Biochemist: The target is a DUF4442 domain-containing protein from a Gammaproteobacteria bacterium: MLPAGATLFSLFLGWYAPYSGTIRARLEALEPGFARVVLRDRRGVRNHLKSIHAIALINLGEIATGLAVLSTLPGNMRGIVLGLNAEYLKKARGKLTASAKFELPAKIDDNTPCQARTDIVDEAGEVVAIIRADWLIGYKKQL

The starting design is an 80-residue minibinder: MSSEEIVVEAMAPFFRNPPSDGEDFERKVNKLYDAVKRILEEHGDELSDEFLRFLRFTLIFLGNVKEDIKEEKEEEEEEQ

Where do they meet?

Structural biologist: The binder's three helices cover a largely hydrophobic surface. One target helix presents Leu8, Leu11, Phe12, Trp15 and Tyr16. The site continues across target Leu30 and Leu70 to the positively charged Arg78 and Lys140. All structures here are models, and every verdict on binding is predicted from them rather than measured.

Biochemist: What happens with F14L and F57M in the binder?

Structural biologist: Binder Phe14, in helix 1, rests on target Trp15, and Phe57, in helix 3, on target Leu30. The mutant is less likely to bind, by the model. It has no reliable placement, so contacts cannot tell us which edit is responsible.

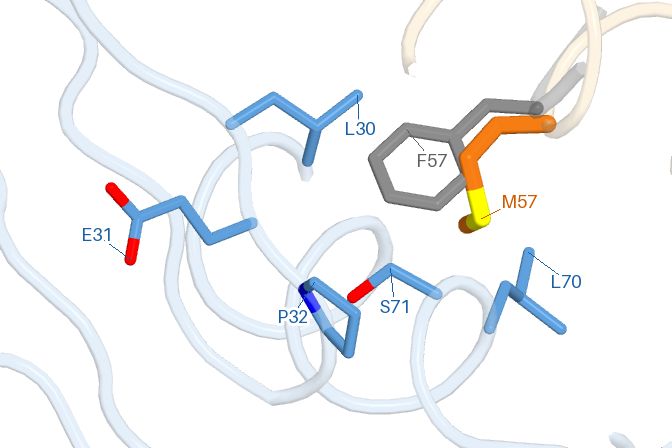
F57M overlaid on the earlier pose near target Leu30 and Leu70, with the old side chain gray, the new one orange and target residues blue. Throughout, dashed lines are the polar contacts of just the one model drawn; the text follows the consensus of the predictions, so the two can differ.

Biochemist: And P18L with F51Y?

Structural biologist: Binder Pro18, in a loop, grazes target Trp15, while Phe51 in helix 3 lies against target Ala4, Gly5 and Leu8. This is a predicted loss, leaving the starting design as the current lead. The pose is uncertain, though a tyrosine hydroxyl may be unwelcome on that nonpolar patch.

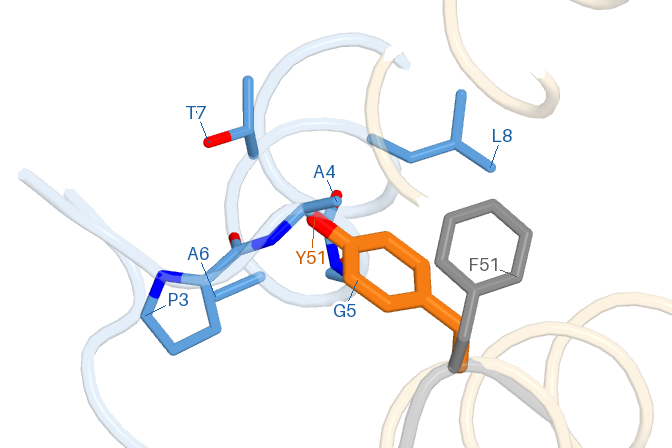
F51Y superimposed on the earlier pose, beside target Ala4, Gly5 and Leu8.

Biochemist: What about P13F, R53F and I60K?

Structural biologist: Binder Arg53 only brushes target Leu30 and Glu31, and Pro13 and Ile60 have no consistent partner. Predicted affinity is higher, and this becomes the current lead. From helix 3, Phe53 now covers target Leu30, Glu31, Pro32 and Ser71, and Lys60 hydrogen-bonds to the target backbone at Leu70 and Leu73. Binder Phe13 stays unengaged. The added packing and bonds probably outweigh losses elsewhere, including binder Asn17's backbone bond to target Trp15.

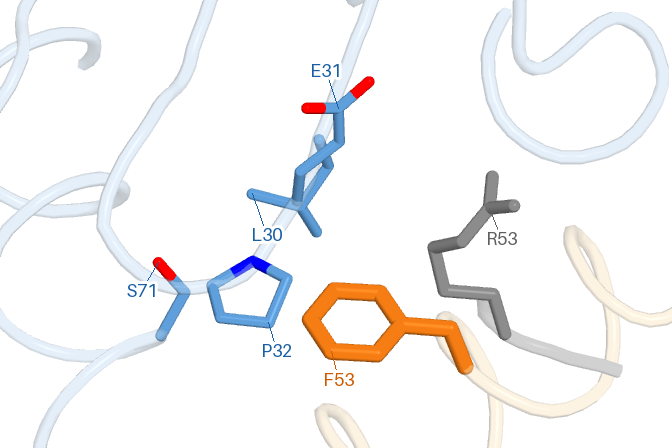
R53F with target Leu30, Glu31, Pro32 and Ser71.

Biochemist: How do F51L and F61Q fare?

Structural biologist: Binder Phe51 sits on target Leu8, and Phe61 against target Phe12, Tyr16 and Leu70. The mutant outperforms the current lead in silico and replaces it. Both new side chains touch only lightly, but binder Phe54 and Thr58 now reach target Phe12, and binder Leu32 reaches target Trp15. Smaller residues may let their neighbors settle closer, although binder Glu71 loses its salt bridge to target Arg78.

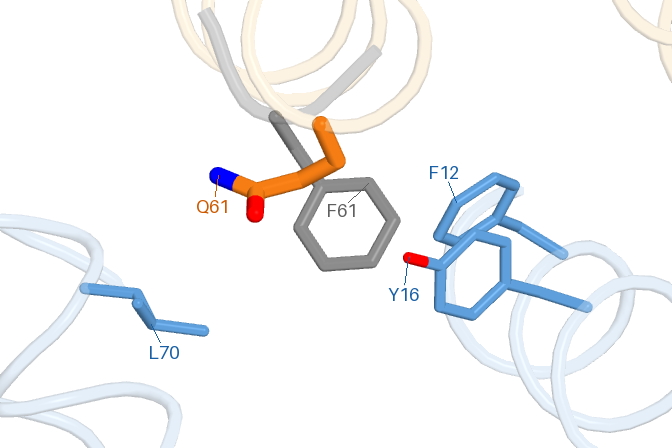
F61Q among target Phe12, Tyr16 and Leu70.

Biochemist: What do F15Q and L32F do?

Structural biologist: Binder Phe15 spans target Leu8, Leu11, Phe12 and Trp15, and Leu32 in helix 2 meets that same tryptophan. The predicted loss is large, and no dependable pose emerges. Removing broad hydrophobic cover without a suitable replacement could explain it, as could crowding at position 32.

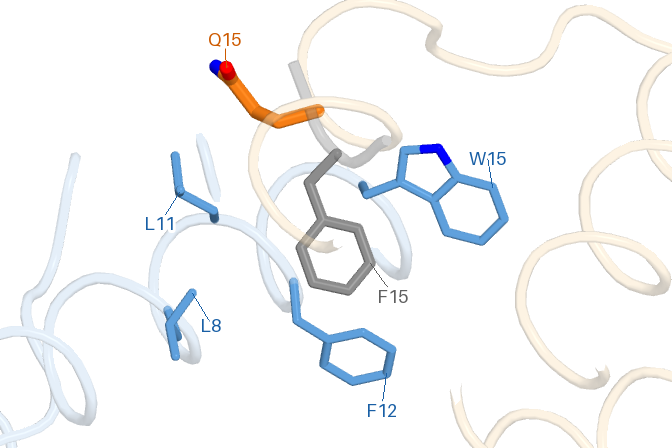
F15Q facing target Leu8, Leu11, Phe12 and Trp15.

Biochemist: And F14Y together with L51R?

Structural biologist: Binder Phe14 leans on target Trp15, and Leu51 just reaches target Leu8. By the model, this mutant is far less likely to bind. Its placement is unresolved, but both edits bring polar groups toward greasy surface, where shedding water is probably costly.

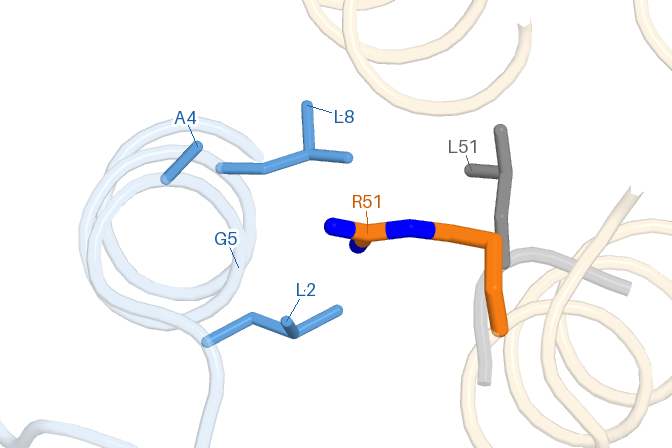
L51R near target Leu2, Ala4, Gly5 and Leu8.

Biochemist: What comes of F14R, E67Q and D68L?

Structural biologist: Binder Phe14 contacts target Trp15, while Glu67 and Asp68 both form salt bridges with target Arg78. Predicted affinity is much lower. With no trustworthy pose, I can only suspect the loss of both acids, the new charge beside the hydrophobic patch, or the two together.

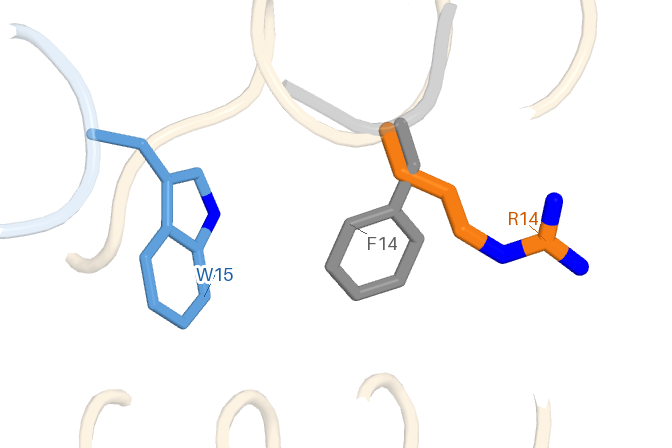
F14R beside target Trp15.

Biochemist: How about P18K, S20T and V65A?

Structural biologist: In the binder's loop, Pro18 skims target Trp15 and Ser20 has no lasting contact; in helix 3, Val65 rests on target Tyr16. This is a predicted gain, and all three edits carry forward. Binder Lys18 grazes target Gly14 and Trp15, Thr20 remains free, and Ala65 keeps its partner. Target Tyr16 also regains packing from binder Phe25 and gains a backbone hydrogen bond with binder Gln61, perhaps because alanine leaves more room.

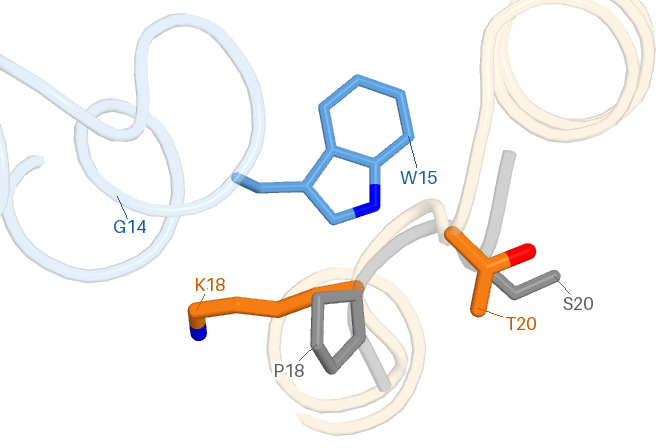
P18K and S20T with target Gly14 and Trp15.

Biochemist: What happens with F54Y and E67K?

Structural biologist: Binder Phe54 nestles against target Leu8, Phe9 and Phe12, and Glu67 pairs with target Arg78. The mutant underperforms in silico. Tyr54 keeps target Phe9 but shifts toward Gly5, Ala6, Leu27 and Leu30, while Lys67 loses the salt bridge and merely brushes target Lys140. Either the shifted ring or a positive charge facing basic residues could be responsible.

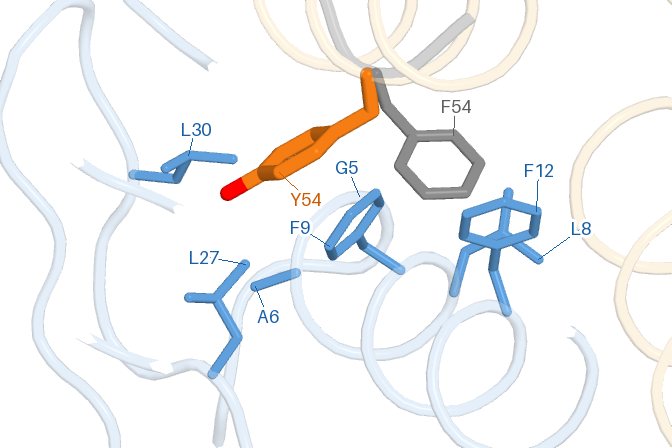
F54Y amid target Gly5, Leu8, Phe9, Phe12, Leu27 and Leu30.

Biochemist: And F15E, G44A and E78A?

Structural biologist: Binder Phe15 covers target Leu11, Phe12 and Trp15, whereas binder Gly44 and Glu78 make no regular contact. A large predicted loss follows, without a reliable pose. Position 15 is the natural suspect, since a charge replaces its ring and neither accompanying edit is placed to cover the vacated patch.

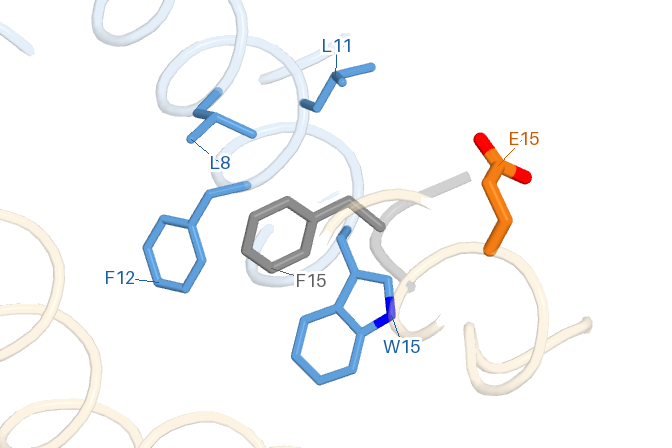
F15E overlaid on the earlier pose, by target Leu8, Leu11, Phe12 and Trp15.

Biochemist: What about F14L, F15E, F25W and A35L?

Structural biologist: Binder Phe14 now only skims target Trp15, while Phe15 holds the patch just described. In helix 2, Phe25 meets target Trp15 and Tyr16, and Ala35 has no stable partner. The model finds this mutant more likely to bind, making it the current lead.

Leu14 takes over target Leu11, Phe12 and Trp15, leaving Glu15 at the margin. Binder Val7 and Ala10 gain packing on target Leu8, Trp25 keeps both aromatic partners, and Leu35 stays unengaged. F14L and F15E each appeared in a losing mutant, so context matters. Helix 1 plausibly resettles, with leucine doing the job its neighbor gives up.

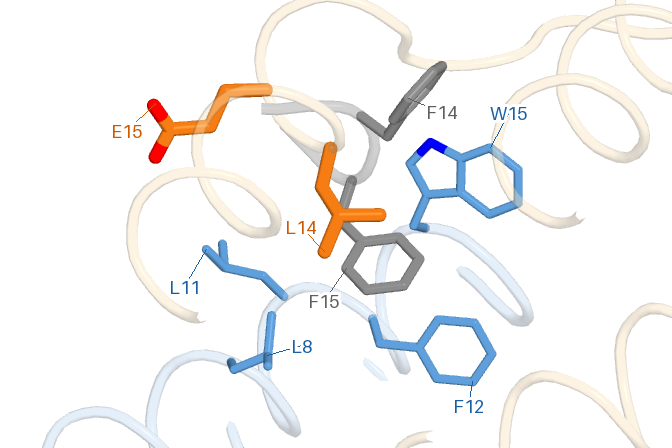
F14L and F15E alongside target Leu8, Leu11, Phe12 and Trp15.

Biochemist: How do L14E and L62Y turn out?

Structural biologist: Binder Leu14 lies on target Leu11, Phe12 and Trp15, and Leu62 on target Tyr16. Predicted affinity falls sharply, and the binder has no convincing placement. Acids at both 14 and 15 probably leave that patch without a hydrophobic partner, though the bulkier Tyr62 may contribute.

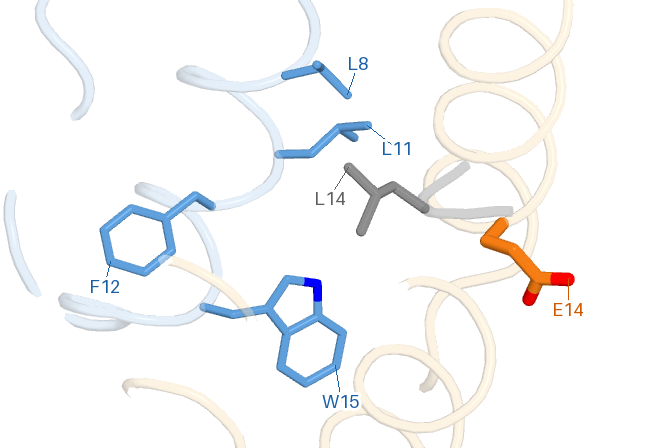
L14E opposite target Leu8, Leu11, Phe12 and Trp15.

Biochemist: And W25F, T58V and A65T?

Structural biologist: Binder Trp25 touches target Trp15 and Tyr16, Thr58 touches target Phe12, and Ala65 target Tyr16. Predicted affinity is about the same, so the current lead stays. Phe25 retains only target Tyr16, and Val58 keeps its partner. Thr65 adds a hydrogen bond to that tyrosine as binder Gln61 loses one, so the changes may cancel.

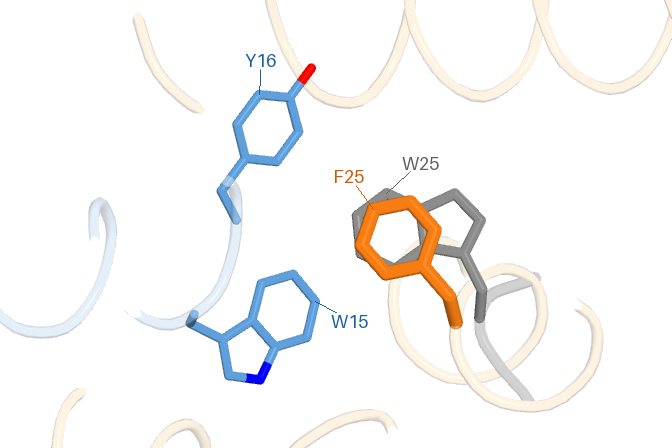
W25F next to target Trp15 and Tyr16.

Biochemist: What do P19T, K28G and E67D do?

Structural biologist: Binder Pro19 and Lys28 both press against target Trp15, and Glu67 now forms a salt bridge with target Lys140. The mutant underperforms badly in silico. Thr19 and Asp67 lose steady contact, and Gly28 hardly reaches the tryptophan. Stripping packing from that ring likely hurts, aspartate may be too short for the bridge, and glycine could loosen helix 2.

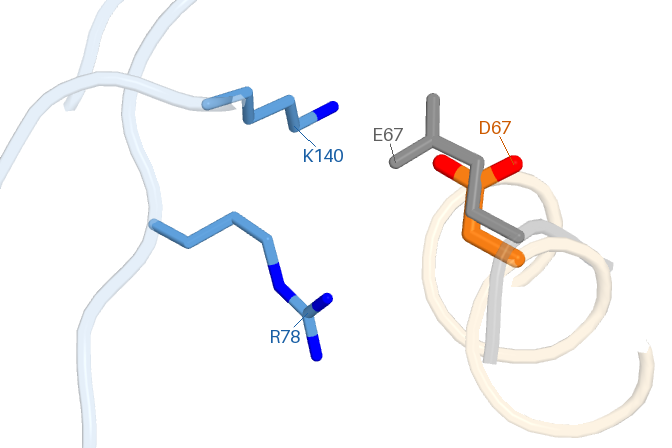
E67D with target Arg78 and Lys140.

Biochemist: How about L32I, T58A and D68E?

Structural biologist: Binder Leu32 contacts target Phe12 and Trp15, Thr58 shares that phenylalanine, and Asp68 pairs with target Arg78. It is roughly a tie in silico, and the edits are not kept. Ile32 holds only the tryptophan, Ala58 keeps its contact, and Glu68 loses the bridge. Binder Leu62 picks up both target rings, which may compensate.

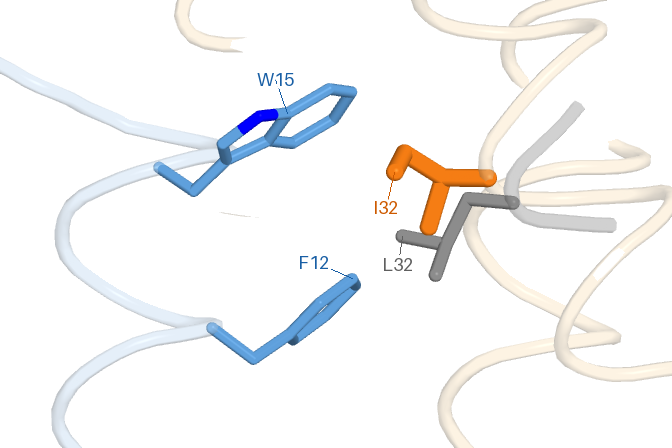
L32I beside target Phe12 and Trp15.

Biochemist: What comes of L14W, F57V, T58I and N64K?

Structural biologist: Binder Leu14 covers target Leu11, Phe12 and Trp15, and Phe57 spans target Leu30, Leu67, Leu70 and Ser71. Binder Thr58 meets target Phe12, and Asn64 hydrogen-bonds to target Lys140. Binding is far less likely, by the model. No credible pose separates the possible causes: excess bulk at 14 or 58, too little at 57, or lysine facing lysine.

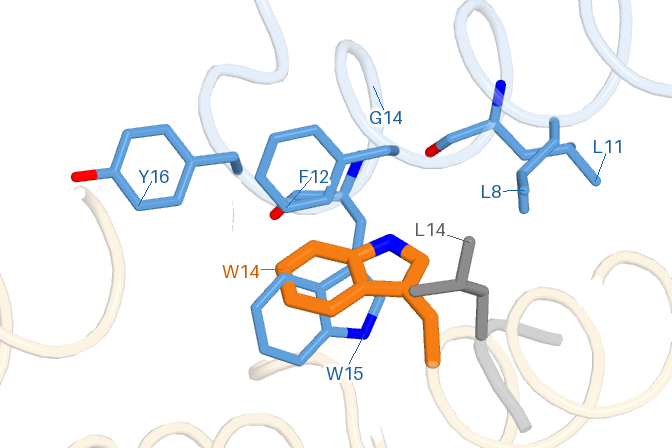
L14W superimposed on the earlier pose, near target Leu11, Phe12, Trp15 and Tyr16.

Biochemist: And A10L with T58V?

Structural biologist: Binder Ala10 sits on target Leu8, and Thr58 on target Phe12. The pair brings a predicted gain and becomes the current lead. Both residues keep the same partners, so contacts alone do not explain it. Leucine offers more nonpolar surface and valine swaps a hydroxyl for a methyl, which may suit these hydrophobic neighbors.

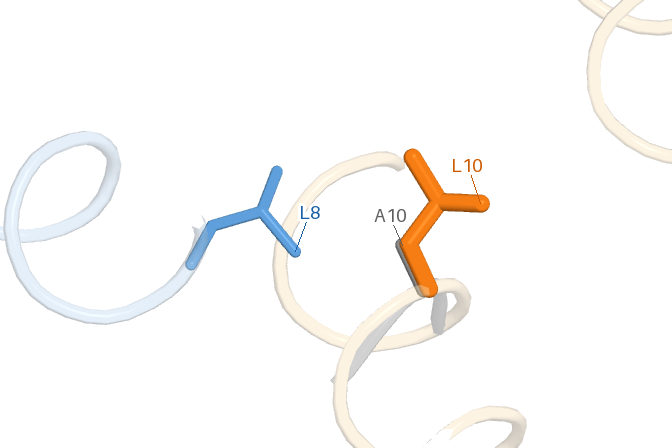
A10L against target Leu8.

Biochemist: What happens with V7M, K18L, F57W and N64D?

Structural biologist: Binder Val7 touches target Ala4 and Leu8, and Lys18 grazes target Trp15. Binder Phe57 lies across target Leu30, Leu67, Leu70 and Ser71, and Asn64 bonds to target Lys140. Predicted affinity is lower. Met7 and Leu18 keep the same partners, and Asp64 makes a salt bridge to that lysine. Trp57 shifts toward target Phe9 and Phe12 and bonds to the backbone of target Leu70. Meanwhile, binder Lys60 trades its bonds to target Leu70 and Leu73 for one to Met77. The larger ring may displace a useful interaction.

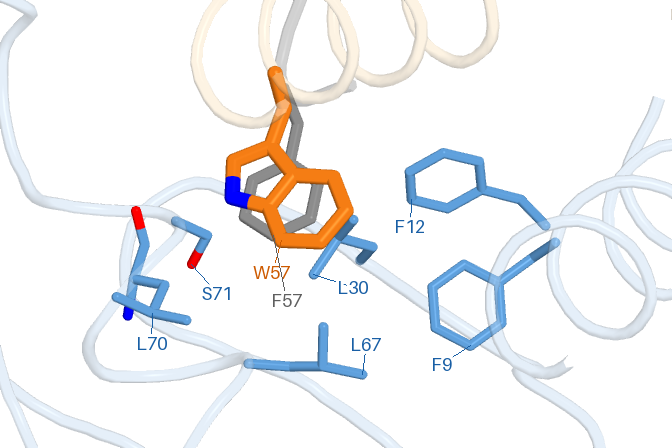
F57W among target Phe9, Phe12, Leu30, Leu67, Leu70 and Ser71.

Biochemist: Which design is best overall?

Structural biologist: The one that adds A10L and T58V to the retained P13F, F14L, F15E, P18K, S20T, F25W, A35L, F51L, R53F, I60K, F61Q and V65A. Its predicted affinity is far higher than the starting design's, and its interface is modelled with confidence.

Its sequence is: MSSEEIVVELMAFLERNKPTDGEDWERKVNKLYDLVKRILEEHGDELSDELLFFLRFVLKQLGNAKEDIKEEKEEEEEEQ

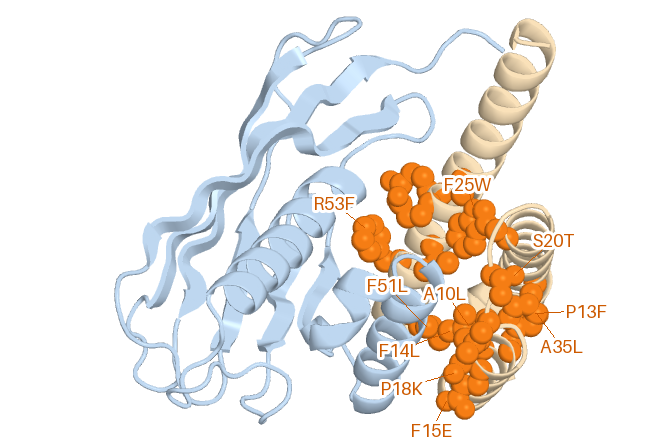
The whole final complex, with the target pale blue, the binder pale orange and side chains that differ from the start as orange spheres.

Biochemist: So what does this target want from a binder?

Structural biologist: The predictions favor hydrophobic cover along the target helix. Aliphatic side chains at binder positions 7, 10 and 11 meet target Leu8, and either leucine at 14 or phenylalanine at 15 covers target Leu11, Phe12 and Trp15. Binder Pro19, Trp25, Lys28 and Leu32 surround that tryptophan.

On helix 3, they favor phenylalanines at 53, 54 and 57, compact residues at 58 and 65, and glutamine at 61. Binder Lys60 supplies hydrogen bonds to the target backbone, while Asn64 and acids at 67, 68 and 71 face target Arg78 and Lys140.

They disfavor making both 14 and 15 polar, uncovering target Trp15, putting positive charge opposite the basic pair, and replacing the phenylalanines at 54 or 57. Since every mutant combines edits, these preferences are inferred from combinations and may shift with the neighboring residues.